Substitutions in a nanobody against a HIT family protein

Our target was a HIT family protein from the Patescibacteria group: MSLKIKRLTDKLEEVEDCIFCKIASGEIPCYKIWEDENYLAFLDIKPVAEGHTLVIPKKHYRWVWDLPRRQPVGGQGGPNYSEYWEKVREVKNLLDKKFHPEWVEIKVIGIDVPHAHIHLIPHCQIKAVAD

The starting binder was a nanobody of 123 residues: EVQLVESGGGLVQPGRSLTLSCAASGFTISGSLAGWYRQAPGKQRELVAAILRNLPEYADSVKGRFTISRDNAKNSIYLQMNSLRPEDTALYYCAIVSASDSPYGSGYGDVYWGQGTQVTVSS

In silico complex, binder last:
């Protein structure tokens, strides 16, 4: 099976064409796990395991690596790279409380949806049996 | 050709019930994320209920009164609306997010919207 990778156009990188931007604004539905001012966590639509969660910045960035550095002076509250990872850890702690997994897998893939997202996949003793 | 067709709206008295249906054609809804939105005149469209597989979620204003469900055999999503109130009056839209076949990423695909069905709750 060959993998097809489509280069995104400038229009596809715009807010109005990005499905995760629409999810973050509430324009289309999601199953929300957690939310704050700058970040949203919601269930993956094709989960690998129960509780498979995506954590995104609400503001559009193409890649996780594109989030800016923390601002040292006048620290205005947009999302930033280090904060994003701290929020991912907070969401992981919520998943621990909800699902009591043995461990939580973390992945950064990002090819399908051109909006920064980090996968959190809880793994329990009993594997998912449905294909 | 992908289509979503809502039905089941109408005029009802307060306290009565209605069932909205959203029938999909041109794709299979199994594995999709579905939601019902509503828009009252002069107001912004708001999410009423969403369902991912068997996990429903509801707006606070409708919890305990509305139930969203999925019937994969009929390729349809439903909204059971009980104890209707005048403030439930709105145009109701079905939205479905399809699952992508991509082996990488989140599995989120395309978004489809219906044309809406009117629900009017009045004496």
């Amino acid at each position: 099976m060959s993998l097809k990778i489509k280069r995104l156009t400038d229009k596809l990188e715009e807010v109005e064409d990005c499905i995760f931007c629409k999810i973050a604004s509430g324009e289309i539905p999601c199953y929300k796990i957690w939310e704050d001012e700058n970040y949203l966590a919601f269930l993956d639509i094709k989960p690998v395991a129960e509780g498979h969660t995506l954590v995104i910045p609400k503001k559009h960035y193409r890649w996780v690596w594109d989030l800016p550095r923390r601002q040292p002076v006048g620290g205005q509250g947009g999302p930033n790279y280090s904060e994003y990872w701290e929020k991912v850890r907070e969401v992981k702690n919520l998943l621990d409380k909800k699902f009591h997994p043995e461990w939580v897998e973390i992945k950064v893939i990002g090819i399908d949806v051109p909006h920064a997202h980090i996968h959190l996949i809880p793994h329990c003793q009993i594997k998912a049996v449905a294909d | 050709e992908v289509q979503l067709v809502e039905s089941g709206g109408g005029l009802v008295q307060p306290g009565r019930s209605l069932t909205l249906s959203c029938a999909a054609s041109g794709f299979t809804i199994s594995g999709s994320l579905a939601g019902w939105y509503r828009q009252a005149p002069g107001k912004q469209r708001e999410l009423v209920a969403a369902i991912l597989r068997n996990l429903p979620e509801y707006a606070d204003s409708v919890k305990g009164r509305f139930t969203i469900s999925r019937d994969n055999a009929k390729n349809s999503i439903y909204l059971q609306m009980n104890s209707l109130r005048p403030e439930d009056t709105a145009l109701y839209y079905c939205a479905i997010v399809s699952a992508s076949d991509s082996p990488y990423g989140s599995g989120y695909g395309d978004v489809y919207w219906g044309q809406g069905t009117q629900v009017t709750v009045s004496s």

The site included a hydrophobic patch, formed by the target's helical I19, F20 and I23 and its strand residues F42, L43 and L54. Around it lay target loops spanning G26 to K32, D44 to P47 and I109 to V113. Numbering here is sequential along each chain and follows no antibody scheme.

Every structure and binding effect described was computed, and none was measured. Each step was made on the parent sequence, meaning the best design up to that point.

1. With R53->G/G107->Q, the binder likely ranked alongside the parent sequence, which stayed in place. In CDR2, glycine gave up the arginine's contact with target P47, while in CDR3 the glutamine settled against target K46. The two effects may have cancelled, or both may have been small.

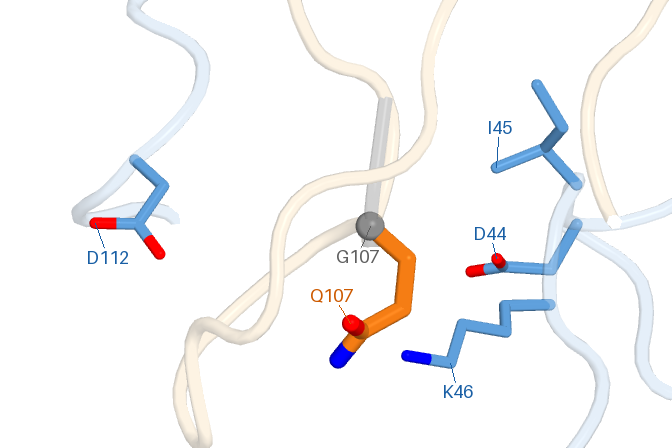
G107->Q beside target D44, I45, K46 and D112, with the old side chain gray, the new one orange and target residues blue. Each close-up shows one of several predicted models, with close polar atoms joined by dashes; the discussion ignores those that don't recur across predictions.

2. The predicted interface for Y108->W was about as good as that of the parent sequence, and tyrosine stayed. This CDR3 tyrosine lay in the hydrophobic patch and hydrogen-bonded to the backbone of target L43. Tryptophan lost that bond and the contact with target L54 but kept the other packing, suggesting that a large ring mattered more than the hydroxyl.

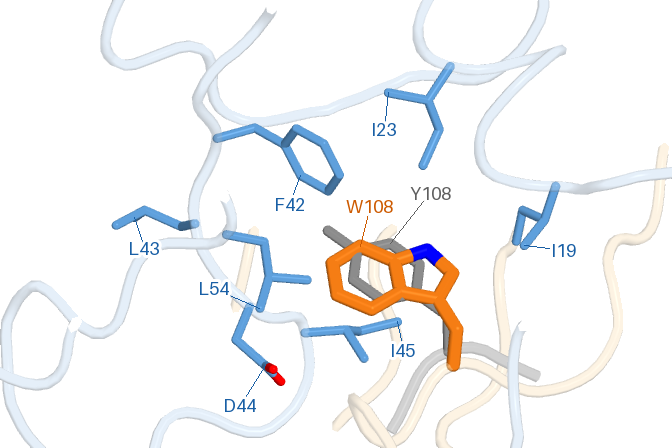
Y108->W among target I19, I23, F42, L43, I45 and L54.

3. Against the parent sequence, Y108->N likely lost on predicted binding and was dropped. The variant could not be placed reliably on the target, so its contacts were unknown. Presumably a small polar amide could not replace an aromatic ring on so greasy a surface.

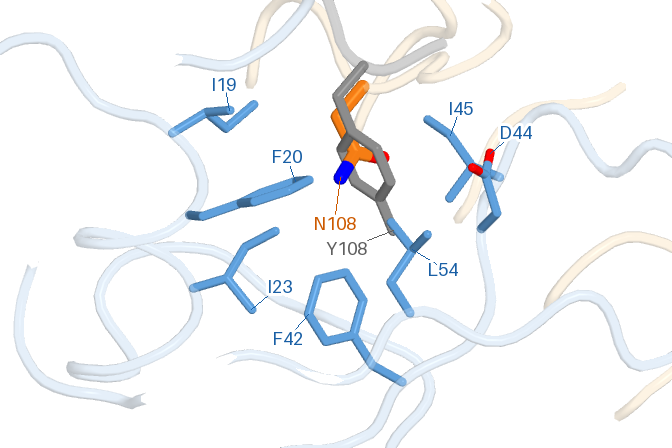
Y108->N with target I19, F20, I23, F42 and I45.

4. With Y104->W, the binder was predicted to rank level with the parent sequence, which was retained. The CDR3 tyrosine had only grazed target I109 and D112. Tryptophan leaned on target I111 instead, with no evident benefit.

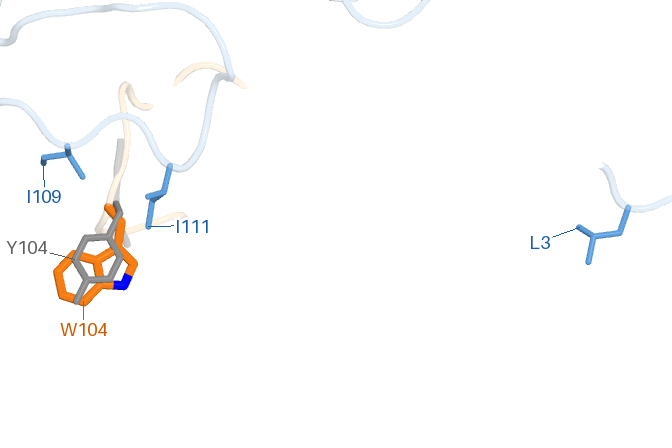
Y104->W near target L3, I109 and I111.

5. For L33->D/Y104->I, the computed interface was far worse than that of the parent sequence, and the pair was discarded. No dependable binding geometry emerged. In CDR1, L33 had rested on target P29, C30 and I45, where burying a carboxylate would probably be costly, though the isoleucine may have shared the blame.

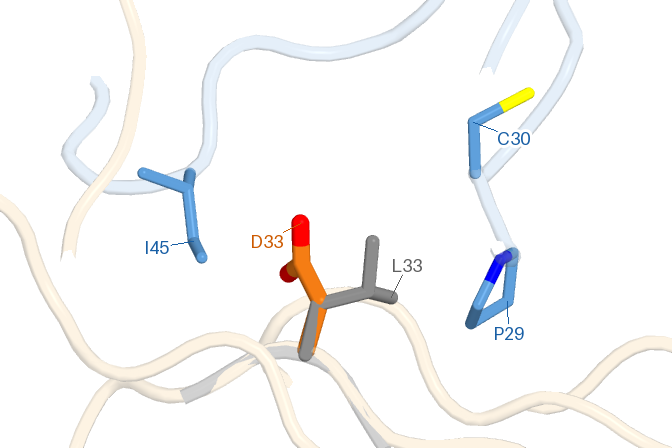
L33->D by target P29, C30 and I45, with the variant laid onto the earlier design's pose.

6. Against the parent sequence, Y104->D/S106->T likely won on predicted binding, and both substitutions were carried forward. Where tyrosine had hardly reached the target, aspartate hydrogen-bonded to the backbone of its G110, I111 and D112. Backbone amides can cradle a carboxylate, which may have outweighed the like charge of target D112. Threonine kept the serine's contacts with target F20 and L54 and added D112 and H117. Neither substitution was tested alone.

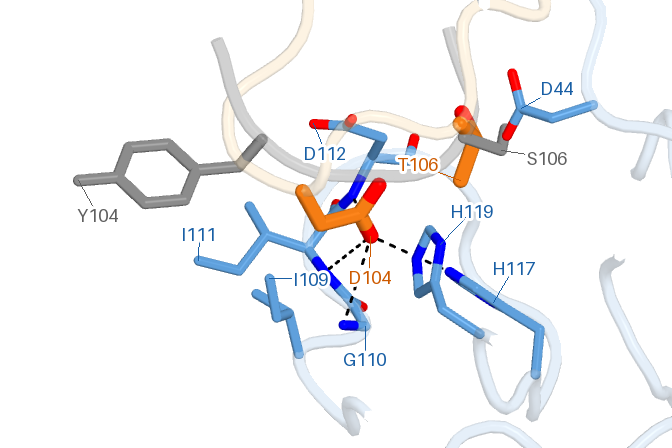
Y104->D/S106->T with target I109 to D112, H117 and H119.

7. With D104->Y/V111->D, the binder was expected to rank below the parent sequence, and neither change was kept. Restoring tyrosine removed the hydrogen bonds to the target loop. Further along CDR3, the new aspartate formed a salt bridge with target K22 but lost the valine's contact with target I19. Either loss could have contributed.

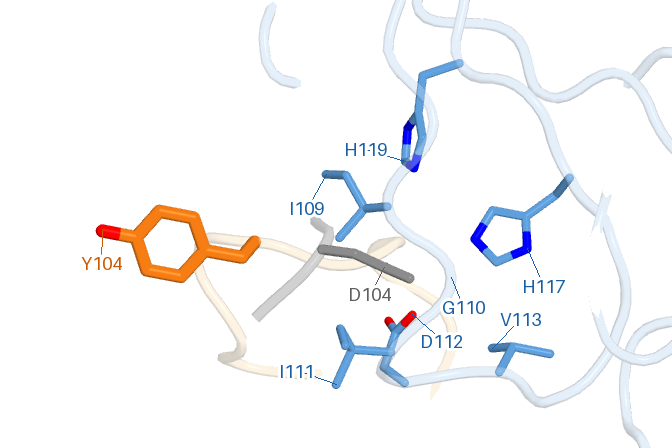
D104->Y beside target I109 to V113, H117 and H119.

8. The modelled interface for V97->L was poorer than that of the parent sequence, so valine remained. Leucine kept the contact with target I45 and reached I19 too, yet binder D104 lost a backbone hydrogen bond to target D112. The longer side chain may have nudged CDR3 out of position.

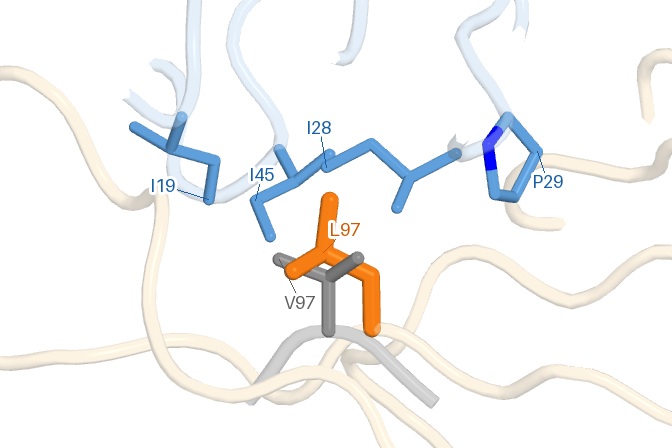
V97->L among target I19, I28, P29 and I45.

9. Against the parent sequence, L33->I/R53->W came out ahead on predicted binding and became the new parent sequence. Isoleucine touched target P29, C30 and I45, just as leucine had. Tryptophan kept the arginine's contact with target P47 and extended onto I45. A broad ring plausibly suited those nonpolar residues, but the credit belonged to the pair.

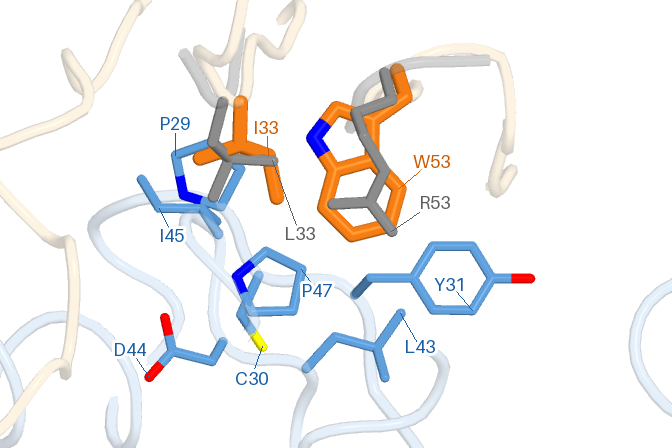
L33->I/R53->W with target P29, C30, I45 and P47.

10. With L55->Y/E57->A, the binder likely ranked far below the parent sequence, and this CDR2 pair was rejected. Tyrosine stayed on target Y31, reached L43 and hydrogen-bonded to E50, while alanine, like the glutamate, made little contact. Binder G105 lost its backbone hydrogen bond to target D112, but the contacts did not readily explain so large a fall.

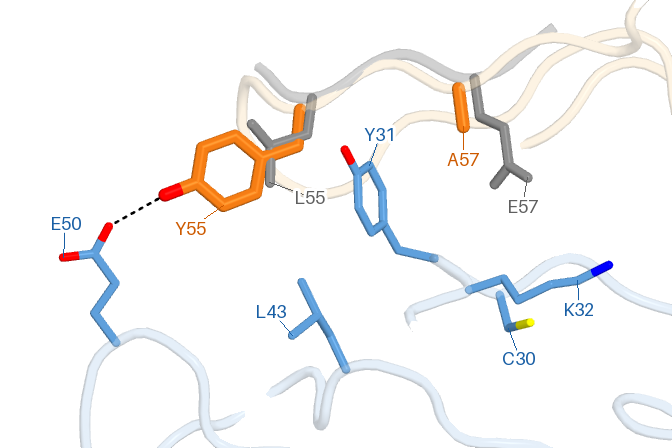
L55->Y/E57->A near target Y31, K32, L43 and E50.

11. For D101->E, the predicted interface roughly matched that of the parent sequence, and aspartate was retained. Both acids formed a salt bridge from CDR3 to target K46, so this pairing apparently tolerated an extra methylene.

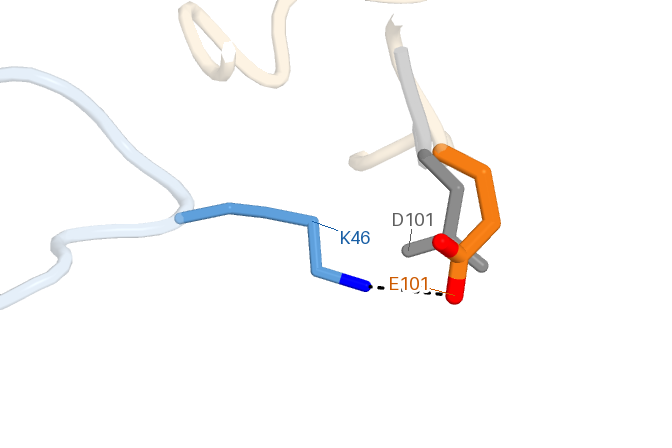
D101->E beside target K46.

12. Against the parent sequence, A34->Y/D104->N lost heavily on computed binding and was set aside. Asparagine merely brushed target I109, without the aspartate's hydrogen bonds, hinting that this loop preferred a carboxylate. The CDR1 tyrosine found no lasting partner, and binder Y37, in the framework, lost its hold on target I28. Added bulk at position 34 may therefore have mattered too.

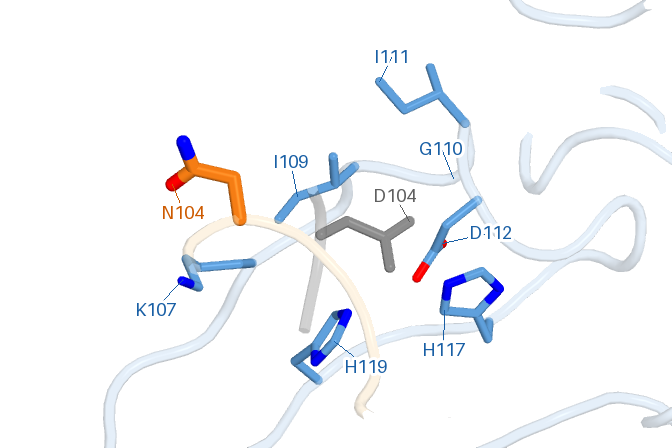
D104->N with target I109 to D112, H117 and H119.

13. With G107->R, the binder was predicted to rank far below the parent sequence, so glycine stayed. Glycine had only skimmed target D44 to K46. Arginine pressed against K46, and binder G105 lost its backbone bond to target D112. Since glutamine had been tolerated here in step 1, albeit in another background, the trouble may have been a longer, positive side chain beside a lysine.

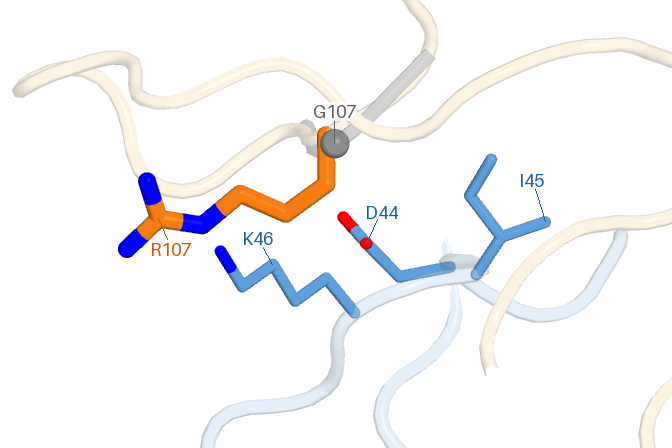
G107->R next to target D44, I45 and K46.

14. The computed interface for E57->Q was likely better than that of the parent sequence, and the substitution was carried forward. Glutamate had hovered at the edge of target C30 to K32. Glutamine lay against target Y31 and hydrogen-bonded to the K32 backbone. Its neutral amide could donate a hydrogen bond and was probably easier to bury.

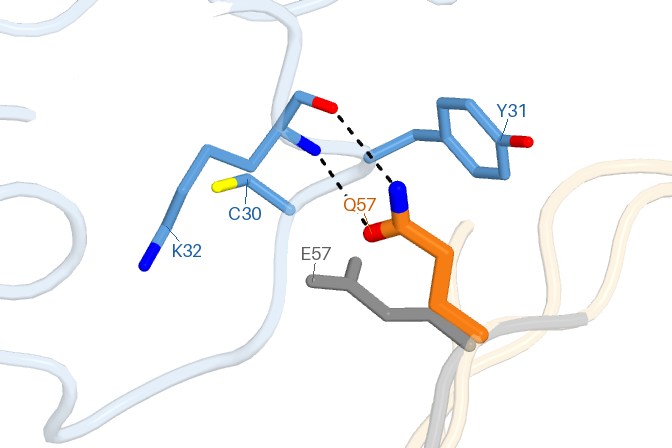
E57->Q beside target C30, Y31 and K32.

15. Against the parent sequence, L55->I/S98->D likely lost on predicted binding and was not adopted. Isoleucine still met target Y31. In CDR3, aspartate lacked even the serine's faint contact with target I45, and neighbouring binder V97 came away from target I28. A local shift was plausible, but its source remained unclear.

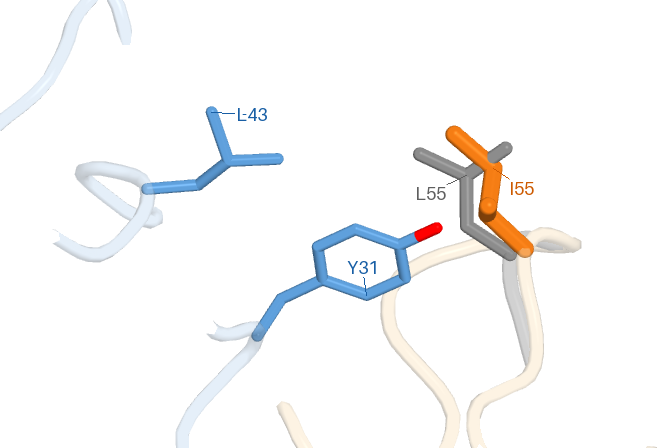
L55->I with target Y31 and L43.

16. With W53->Y/Y108->N, the binder likely ranked below the parent sequence, which was kept. Tyrosine still covered target P47 and hydrogen-bonded to the I45 backbone. Asparagine left the hydrophobic patch for a bond to the backbone of target D112. Taken with step 3, this suggested that polar contacts did not repay the lost aromatic packing.

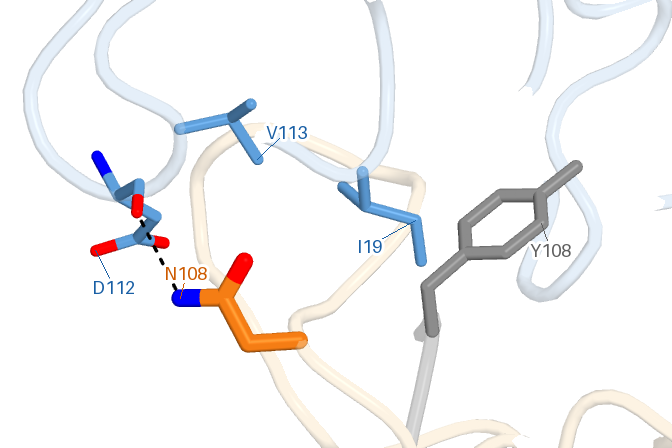
Y108->N near target I19, D112 and V113, with the old binder laid onto the new pose.

17. For A50->Y/Y108->L, the modelled interface was much worse than that of the parent sequence, and both changes were dropped. Leucine held target I19, F20 and I45 but lost I23, F42 and the bond to L43. The CDR2 tyrosine engaged target P29 to Y31, where alanine had scarcely touched. An underfilled patch, crowding at position 50, or both could have been responsible.

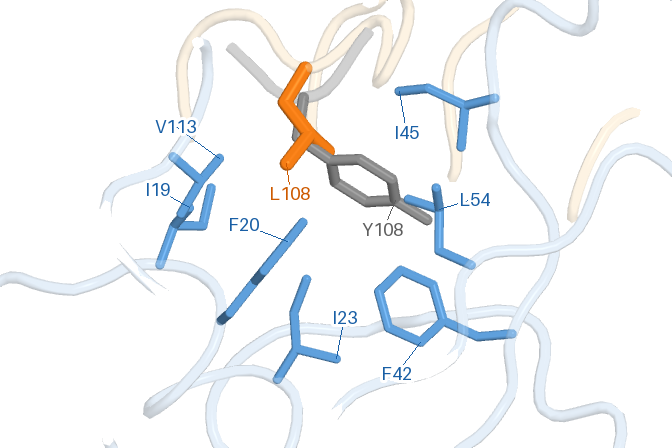
Y108->L among target I19, F20, I23, F42 and I45.

18. Against the parent sequence, S98->P/G105->R likely tied on predicted binding and was not taken up. Proline, like serine, made only glancing contact with target I45. Arginine preserved the glycine's backbone bond to target D112, touched V48 and bonded to the backbone of K46 and P47. Binder D104 meanwhile lost bonds to target H117 and H119, perhaps offsetting those gains.

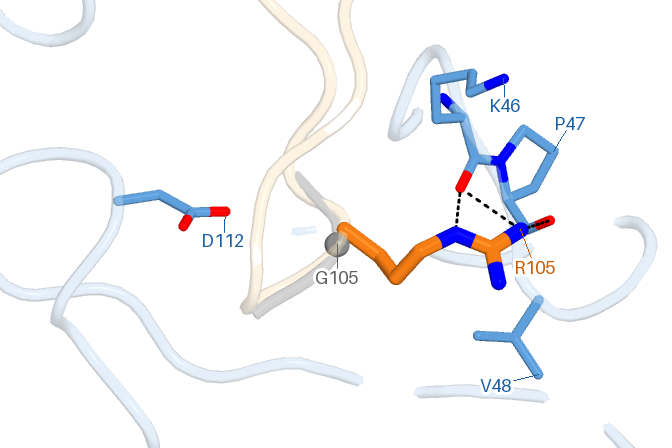
G105->R with target K46, P47, V48 and D112.

The best design overall came from step 14 and carried L33->I/R53->W/E57->Q/Y104->D/S106->T. It was predicted to bind far better than the start, through a confidently modelled interface.

Its sequence was: EVQLVESGGGLVQPGRSLTLSCAASGFTISGSIAGWYRQAPGKQRELVAAILWNLPQYADSVKGRFTISRDNAKNSIYLQMNSLRPEDTALYYCAIVSASDSPDGTGYGDVYWGQGTQVTVSS

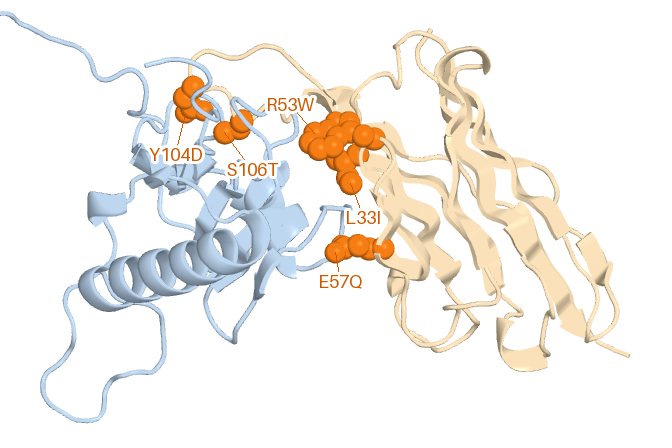
The whole final complex, with the target pale blue, the binder pale orange and side chains that differ from the start as orange spheres.

So what did this target want from a binder? At the hydrophobic patch, the predictions favored a large aromatic at binder position 108, either tyrosine or tryptophan. Against the target loop from G110 to D112, they favored binder D104, which bonded to the backbone, together with T106. Either acid at binder position 101 paired with target K46.

Outside CDR3, the predictions favored the binder's aliphatic I33 and aromatic W53, taken together, over the target's P29, I45 and P47. Binder Y37 hydrogen-bonded to the target backbone from G26 to I28, and binder L52 and L55 lay on target Y31. A neutral amide at binder position 57 gave the only gain traced to a single substitution.

As for what to avoid in the binder, the predictions went against asparagine at 108, leucine at 97 and especially arginine at 107. Less certainly, because the changes came in pairs, they disfavored acids at 33, 98 and 111, tyrosine at 34 or 50, and replacing L55 or D104. Added contacts often failed to help when the hydrogen bonds around target D112 gave way.